Engineer: The target is a cupin type-2 domain-containing protein, and the site is a stretch of its beta strands and neighbouring loops. The binder is a helical minibinder of 80 residues.

Target sequence: MIIDFDKIAEEHIEGFKGGEGKLDVRAFVDDKARIMYSTLRPGACSGKHQHVGSFEAMYVISGELTVYYDDKTEIARVGQLHYCPEGHFHWFENRTDHDVIYLAIVPTLR

Starting binder: DYYQYYYYRQMEELRRRVRRALREHGDSLSPETRAAYEAYLAIFDAARSLGPRGILRRMLDDDDLNTYADAHRSLDELEQ

The two are predicted to dock like this:
């Protein structure tokens, strides 16, 4: 199947996972995965969370994403992917004055 | 909105399957399976009261997504 994110309405989230600021997502969800075309607005962050029964891959399309992963701080740039395996903790932040756009895929392992 | 009703239909169909399984197999289901099915019904009923976007918003929660996935897999196995 082809997922056309232009046909998915944007969901406007304040404080994603207990974070701060705005995350706008176009999400496709089924019993196997959550797939999100995401725009993290300037200064926004997610809350710290653990992946249980899933993992997350975040591919950066535009901008620079600051990632906090098991007490490490890393920057994912365009064309790079942040991988959070099952059982690990992460949160992420847009420290810049422009949008960060990324594709997030959360496959279920259940 | 096109995808809002897609998610609603998928989760409503699963709700119908869960209710059928509880009705037809309830006495033979393990306590764990019954609890998983009832947890899914609670998520659906809560999300439905918020409209079609409420269902999507619940599925952005990892625990709620796991509950949906667990119920779906359990039903697929039961109906095989």
């Amino acid at each position: 199947m082809i997922i056309d994110f232009d046909k998915i309405a944007e969901e406007h989230i304040e404080g994603f996972k207990g974070g701060e600021g705005k995350l706008d997502v176009r999400a496709f969800v089924d019993d196997k995965a959550r797939i999100m075309y995401s725009t993290l607005r300037p200064g926004a962050c997610s809350g710290k969370h653990q992946h249980v029964g899933s993992f997350e891959a975040m591919y950066v399309i535009s901008g620079e994403l600051t990632v906090y992963y098991d007490d490490k701080t890393e920057i994912a740039r365009v064309g790079q992917l942040h991988y959070c395996p099952e059982g690990h903790f992460h949160w992420f932040e847009n420290r810049t004055d422009h949008d960060v756009i990324y594709l997030a895929i959360v496959p279920t392992l259940r | 909105d096109y995808y809002q009703y897609y998610y609603y239909r998928q989760m409503e169909e699963l709700r119908r399957r869960v209710r059928r399984a509880l009705r037809e197999h309830g006495d033979s289901l393990s306590p764990e399976t019954r609890a998983a099915y009832e947890a899914y019904l609670a998520i659906f009923d809560a999300a439905r009261s918020l409209g079609p976007r409420g269902i999507l918003r619940r599925m952005l929660d990892d625990d709620d997504l796991n509950t949906y996935a667990d119920a779906h897999r359990s039903l697929d196995e039961l109906e095989q």

Analyst: Every structure and outcome here is a computed prediction, untested by experiment.

Engineer: Does Y6F+N66Y in the binder raise, lower or preserve binding?

Analyst: It lowers predicted binding. In the starting design, Y6 on helix 1 rests against target F28, while N66 on helix 4 touches target R110 and hydrogen-bonds to the backbone of target V52. The variant cannot be placed reliably, so contacts cannot tell us which change hurts. The start remains the working design.

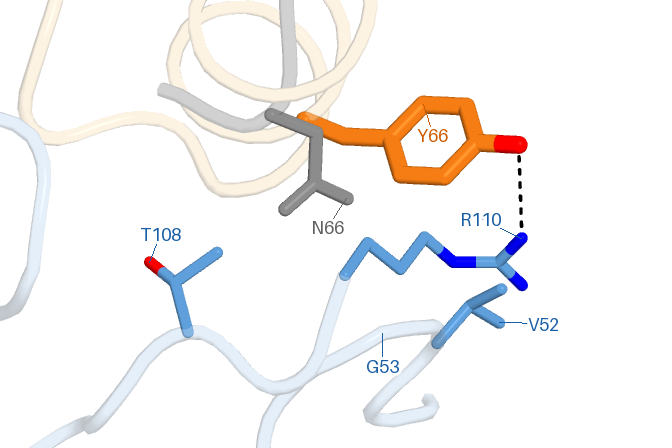
N66Y near target V52, G53, T108 and R110, with the old side chain gray, the new one orange and target residues blue. In every panel, a dashed line is a polar contact in that particular model; the text goes by what most predictions agree on, which may be fewer bonds.

Engineer: L65W: good idea or bad idea for binding?

Analyst: Good idea; predicted affinity rises. L65 on helix 4 contacts only target R34. Tryptophan keeps that, spreads across target A33, S54, V106 and T108, and hydrogen-bonds to the backbone of target D30. Its broad ring, which carries an NH donor, probably fills space that leucine leaves empty. Elsewhere, binder Y3 gains a bond to the backbone of target D4, while binder L60 lets go of target I13 and K17. L65W joins the working design.

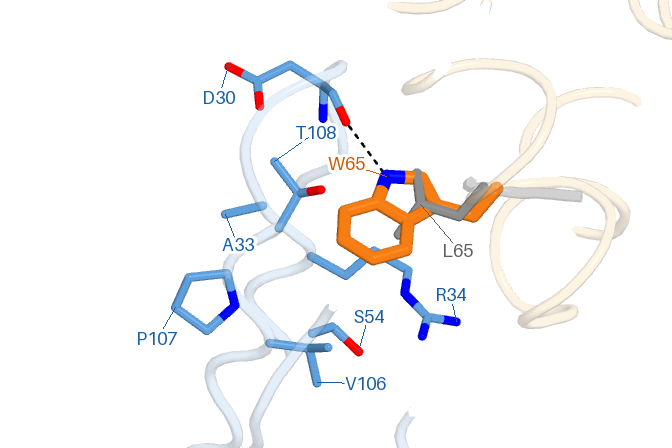
L65W among target D30, A33, R34, S54, V106 and T108.

Engineer: Is Y7R+L56P+R73A predicted to strengthen or weaken binding?

Analyst: To weaken it greatly. Beforehand, binder Y7 lies against target F28 and V29, binder L56 against target E11 and V29, and binder R73 against target R110. No dependable bound arrangement emerges afterwards. Proline may disrupt helix 3, but the other changes also remove contacting side chains, so none can be singled out. All are dropped.

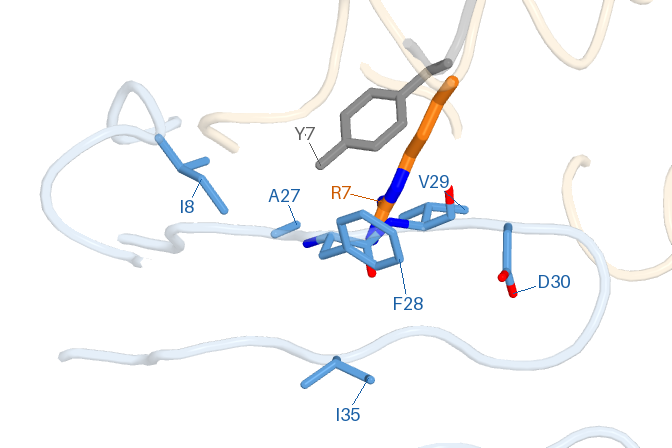
Y7R laid onto the earlier design's pose, near target A27, F28 and V29.

Engineer: So if I introduce N66Q+A69R, does binding go down?

Analyst: Yes, it is predicted to drop. Binder position 66 gives up target R110 and only grazes target V52. Binder A69 hardly reaches target D31, whereas arginine presses on it and hydrogen-bonds to target T108 and the G53 backbone. However, binder W65 loses target S54 and T108, suggesting that the new contacts come at the tryptophan's expense. Neither change is kept.

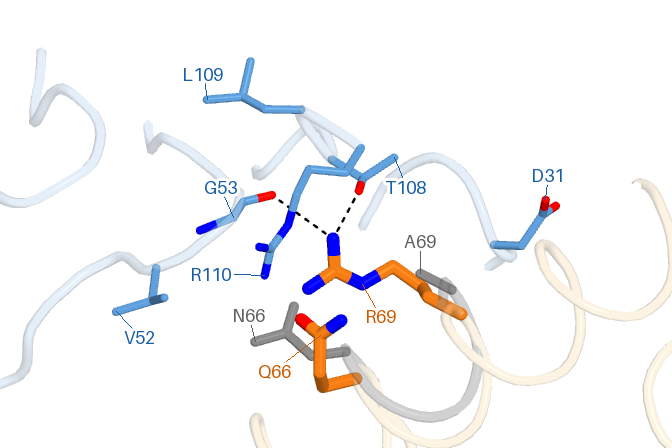
N66Q+A69R near target D31, V52, G53, T108 and R110.

Engineer: How is binding affected by Y7L+N66D?

Analyst: Positively, in the prediction. Binder L7 keeps target V29, though it gives up tyrosine's contact with target F28 and its bond to the A27 backbone. Binder D66 stays against target R110, now with a complementary charge. Binder R57 also trades its salt bridge with target E11 for contact with target I13. An easier fit for leucine or the added charge could explain the gain, and both changes carry forward.

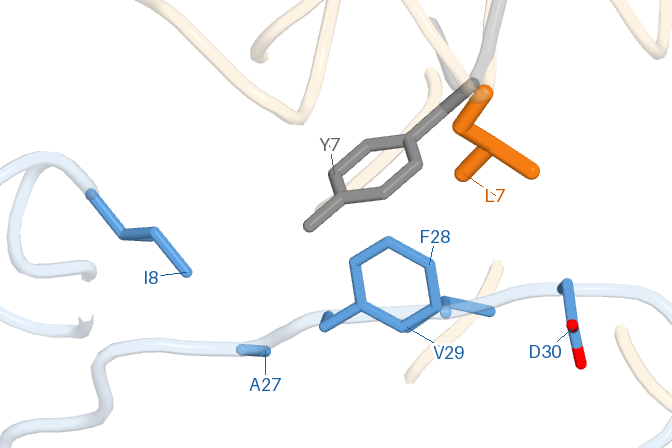
Y7L beside target A27, F28 and V29.

Engineer: Tell me whether L7Y+R57A raises, lowers or preserves binding.

Analyst: It lowers predicted binding sharply. The restored tyrosine regains target F28 and the A27 backbone, but misses V29. On helix 3, binder R57 touches target I13 and bonds to the backbone of target H12, while alanine holds nothing steadily. Losing that long, charged side chain is a plausible cause, though it is not isolated here. The working design keeps L7 and R57.

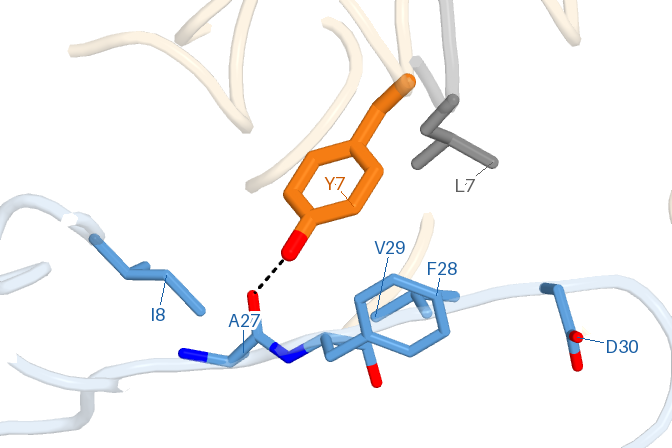
L7Y beside target A27, F28 and V29.

Engineer: Is D66M a good idea or a bad one?

Analyst: Neither, really; computed binding holds steady. Methionine lies against target R110 as aspartate does, and also reaches target G53. A negative charge at binder position 66 therefore seems dispensable, at least when other contacts replace it. D66 stays.

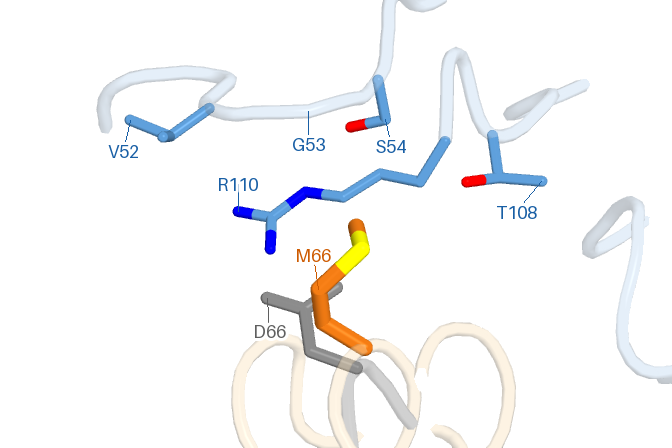
D66M near target G53, S54 and R110.

Engineer: Is the L7F variant expected to bind more strongly or more weakly?

Analyst: More weakly, by prediction. Phenylalanine still meets target V29, but its neighbours suffer: binder Y3 loses its bonds to the backbone of target I2 and D4, and binder Y6 comes off target F28. The larger ring may nudge helix 1 out of place. Leucine is retained.

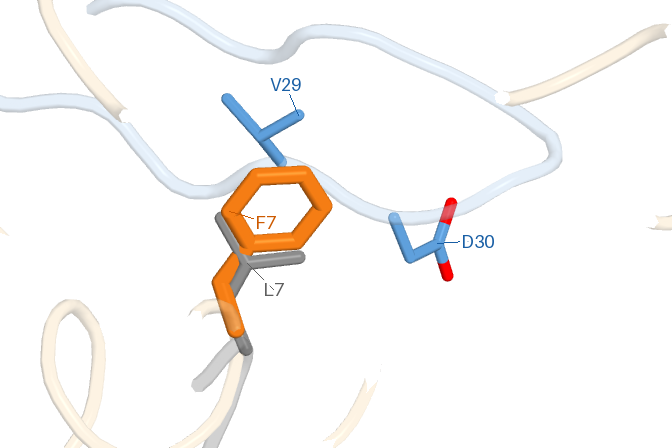
L7F next to target V29 and D30.

Engineer: If I put in L56Y, does binding fall?

Analyst: Yes, modelled binding falls. Binder L56 sits on target V29, a natural hydrophobic pairing. Tyrosine instead lies against target E11 and A27 and bonds to the A27 backbone, while binder Y3 and R53 lose bonds to the backbone of target I2 and E10, respectively. The new contacts apparently fail to repay those losses, and L56 stays.

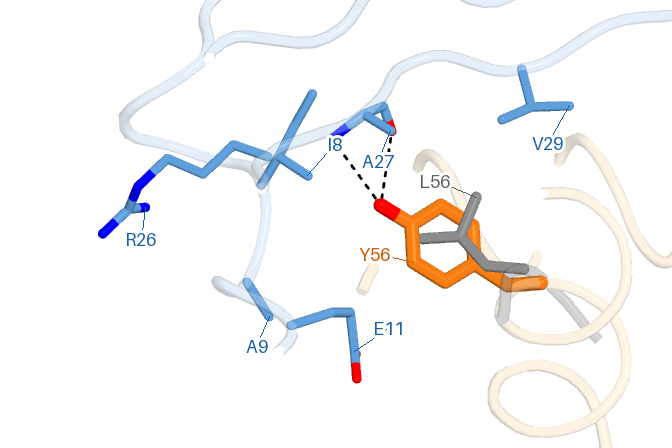
L56Y near target E11, A27 and V29.

Engineer: How does Y6F+L56K+R57V affect binding?

Analyst: Very negatively, as predicted. In the working design, these positions contact target F28, V29, and H12 and I13, respectively. The variant has no trustworthy placement. Putting a charge beside target V29 while shortening binder R57 could undermine helix 3's hold, but that is only inference. None carries forward.

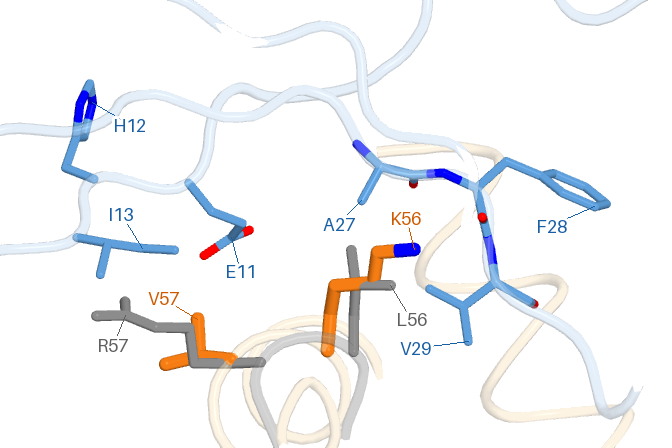
L56K+R57V laid onto the earlier design's pose, near target E11, H12, I13 and V29.

Engineer: Does Y6R+L50G+S74R raise, lower or preserve binding?

Analyst: It raises predicted binding. Binder R6 keeps tyrosine's contact with target F28 and extends to target M1, which suits arginine's long, flexible stem. Binder positions 50 and 74 have no lasting target contact before or after. Binder R57 swaps target I13 for its earlier salt bridge with E11, while binder D70 loses its bridge to target R110. R6 is the visible candidate, but its companions may act indirectly. All three enter the working design.

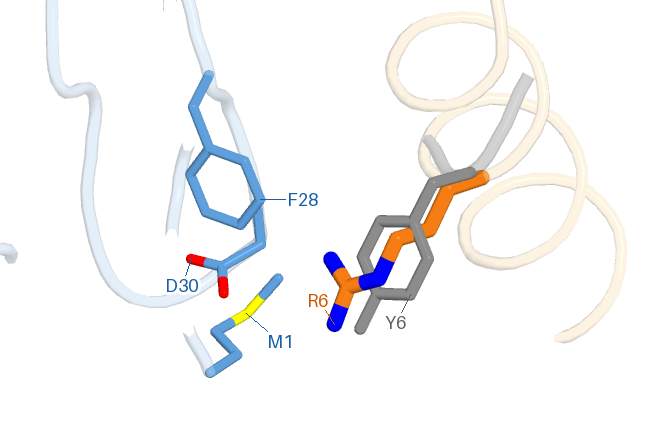
Y6R beside target M1, F28 and D30.

Engineer: Y3I+R6L: good idea or bad?

Analyst: Bad idea; predicted binding drops. Binder I3 still touches target I8 and F28 but lacks tyrosine's bond to the backbone of target D4. Binder L6 holds neither M1 nor F28 on the target. Both replacements are shorter, so lost reach may matter alongside the missing hydroxyl. Y3 and R6 remain.

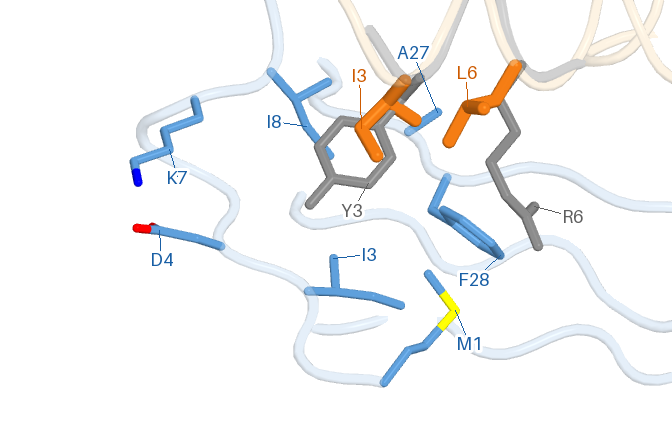
Y3I+R6L near target M1, D4, I8 and F28.

Engineer: Should Y5Q+R15Y strengthen or weaken binding?

Analyst: Neither; predicted binding stays about the same. These helix 1 positions make no stable target contact in either form. Binder D76 is no longer close to the like-charged target D31, but with no evident benefit. The working design is unchanged.

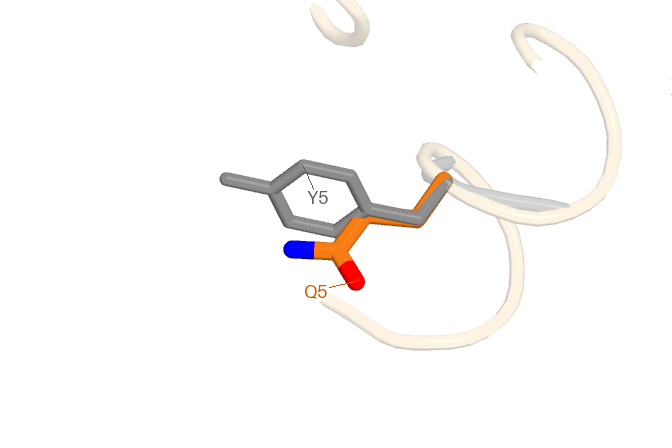
Y5Q, with no target residue close enough to be drawn.

Engineer: With Q10D+T67I+L75V, does binding go down?

Analyst: No, it is predicted to hold steady. Binder Q10 only brushes target D30, and aspartate loses even that. Binder positions 67 and 75 do not engage the target either way, so the interface is scarcely altered. These changes are left out.

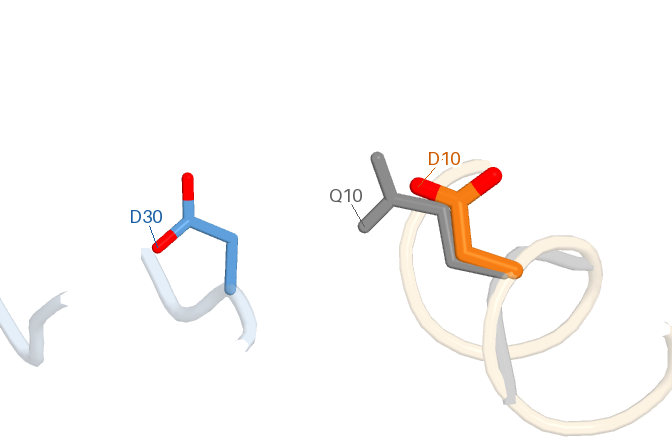
Q10D near target D30.

Engineer: How does binding respond to R6V+D66G?

Analyst: Negatively, in the model. Valine at binder position 6 loses target M1 and F28. Binder D66 by now forms a salt bridge with target R110, which glycine only skims, and binder A69 slips off target T108. Unlike methionine, glycine offers no substitute packing and may loosen the helix. Either change could be responsible, and neither is adopted.

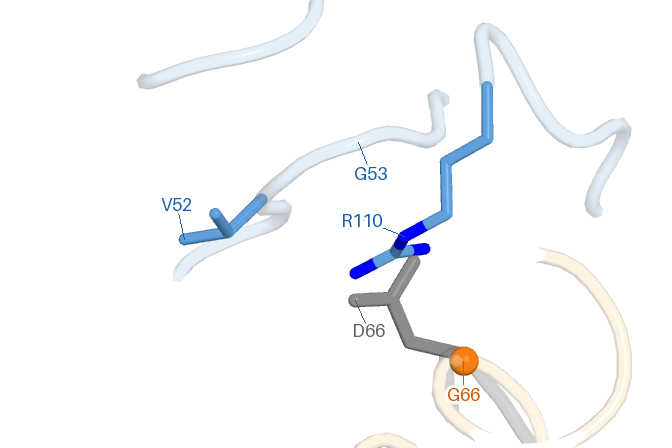
D66G near target V52, G53 and R110.

Engineer: Indicate whether R6Y+W65Y raises, lowers or preserves binding.

Analyst: It lowers computed binding. Binder Y6 keeps target F28 but loses M1. Binder Y65 touches target V29, D30 and R34 and bonds to the backbone of target D30, D31 and A33, yet gives up tryptophan's reach to target S54, V106 and T108. Extra hydrogen bonds seem not to replace the packing lost at the two positions. R6 and W65 stay.

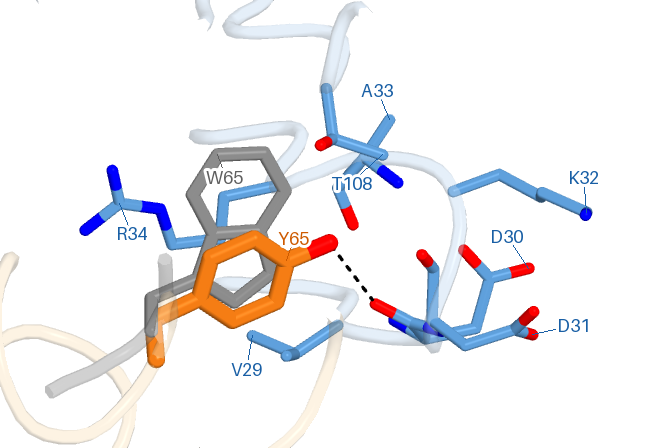
W65Y among target V29, D30, D31, A33, R34 and T108.

Engineer: Which design comes out best overall?

Analyst: The one carrying Y6R+Y7L+L50G+L65W+N66D+S74R. It is predicted to bind far better than the start, with a confidently modelled interface.

Final binder: DYYQYRLYRQMEELRRRVRRALREHGDSLSPETRAAYEAYLAIFDAARSGGPRGILRRMLDDDDWDTYADAHRRLDELEQ

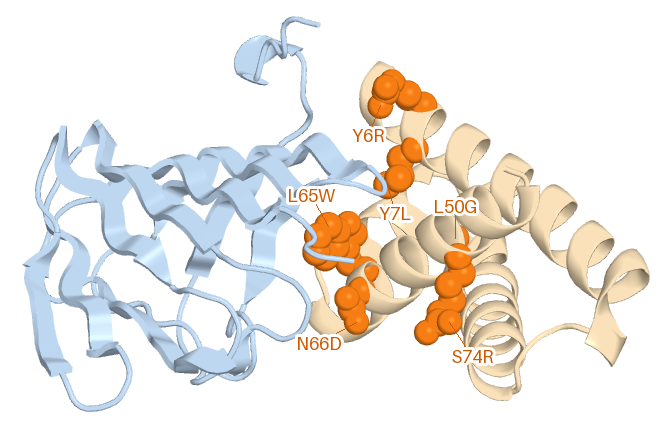
The final complex, with the target pale blue, the binder pale orange and side chains that differ from the start as orange spheres.

Engineer: What does this target want from a binder?

Analyst: The predictions favor tryptophan at binder position 65, covering target A33, R34, S54, V106 and T108 and bonding to the D30 backbone. That is the only gain traced to a single change. They also favor leucine at binder positions 7 and 56, against target V29.

With less certainty, because the changes come in groups, they favor long side chains with polar tips: binder Y3 across target D4, I8 and F28, binder R6 against target M1 and F28, and binder R57 near target E11. Binder position 66 accepts aspartate or methionine beside target R110. Binder D62 pairs with target K17 and R34, though no step tests it.

They disfavor phenylalanine at binder position 7 and tyrosine at 56, along with combinations that put proline or lysine at 56, shorten 6 or 57, or place arginine at 69. Added hydrogen bonds are no sure gain in predicted binding when they displace existing packing.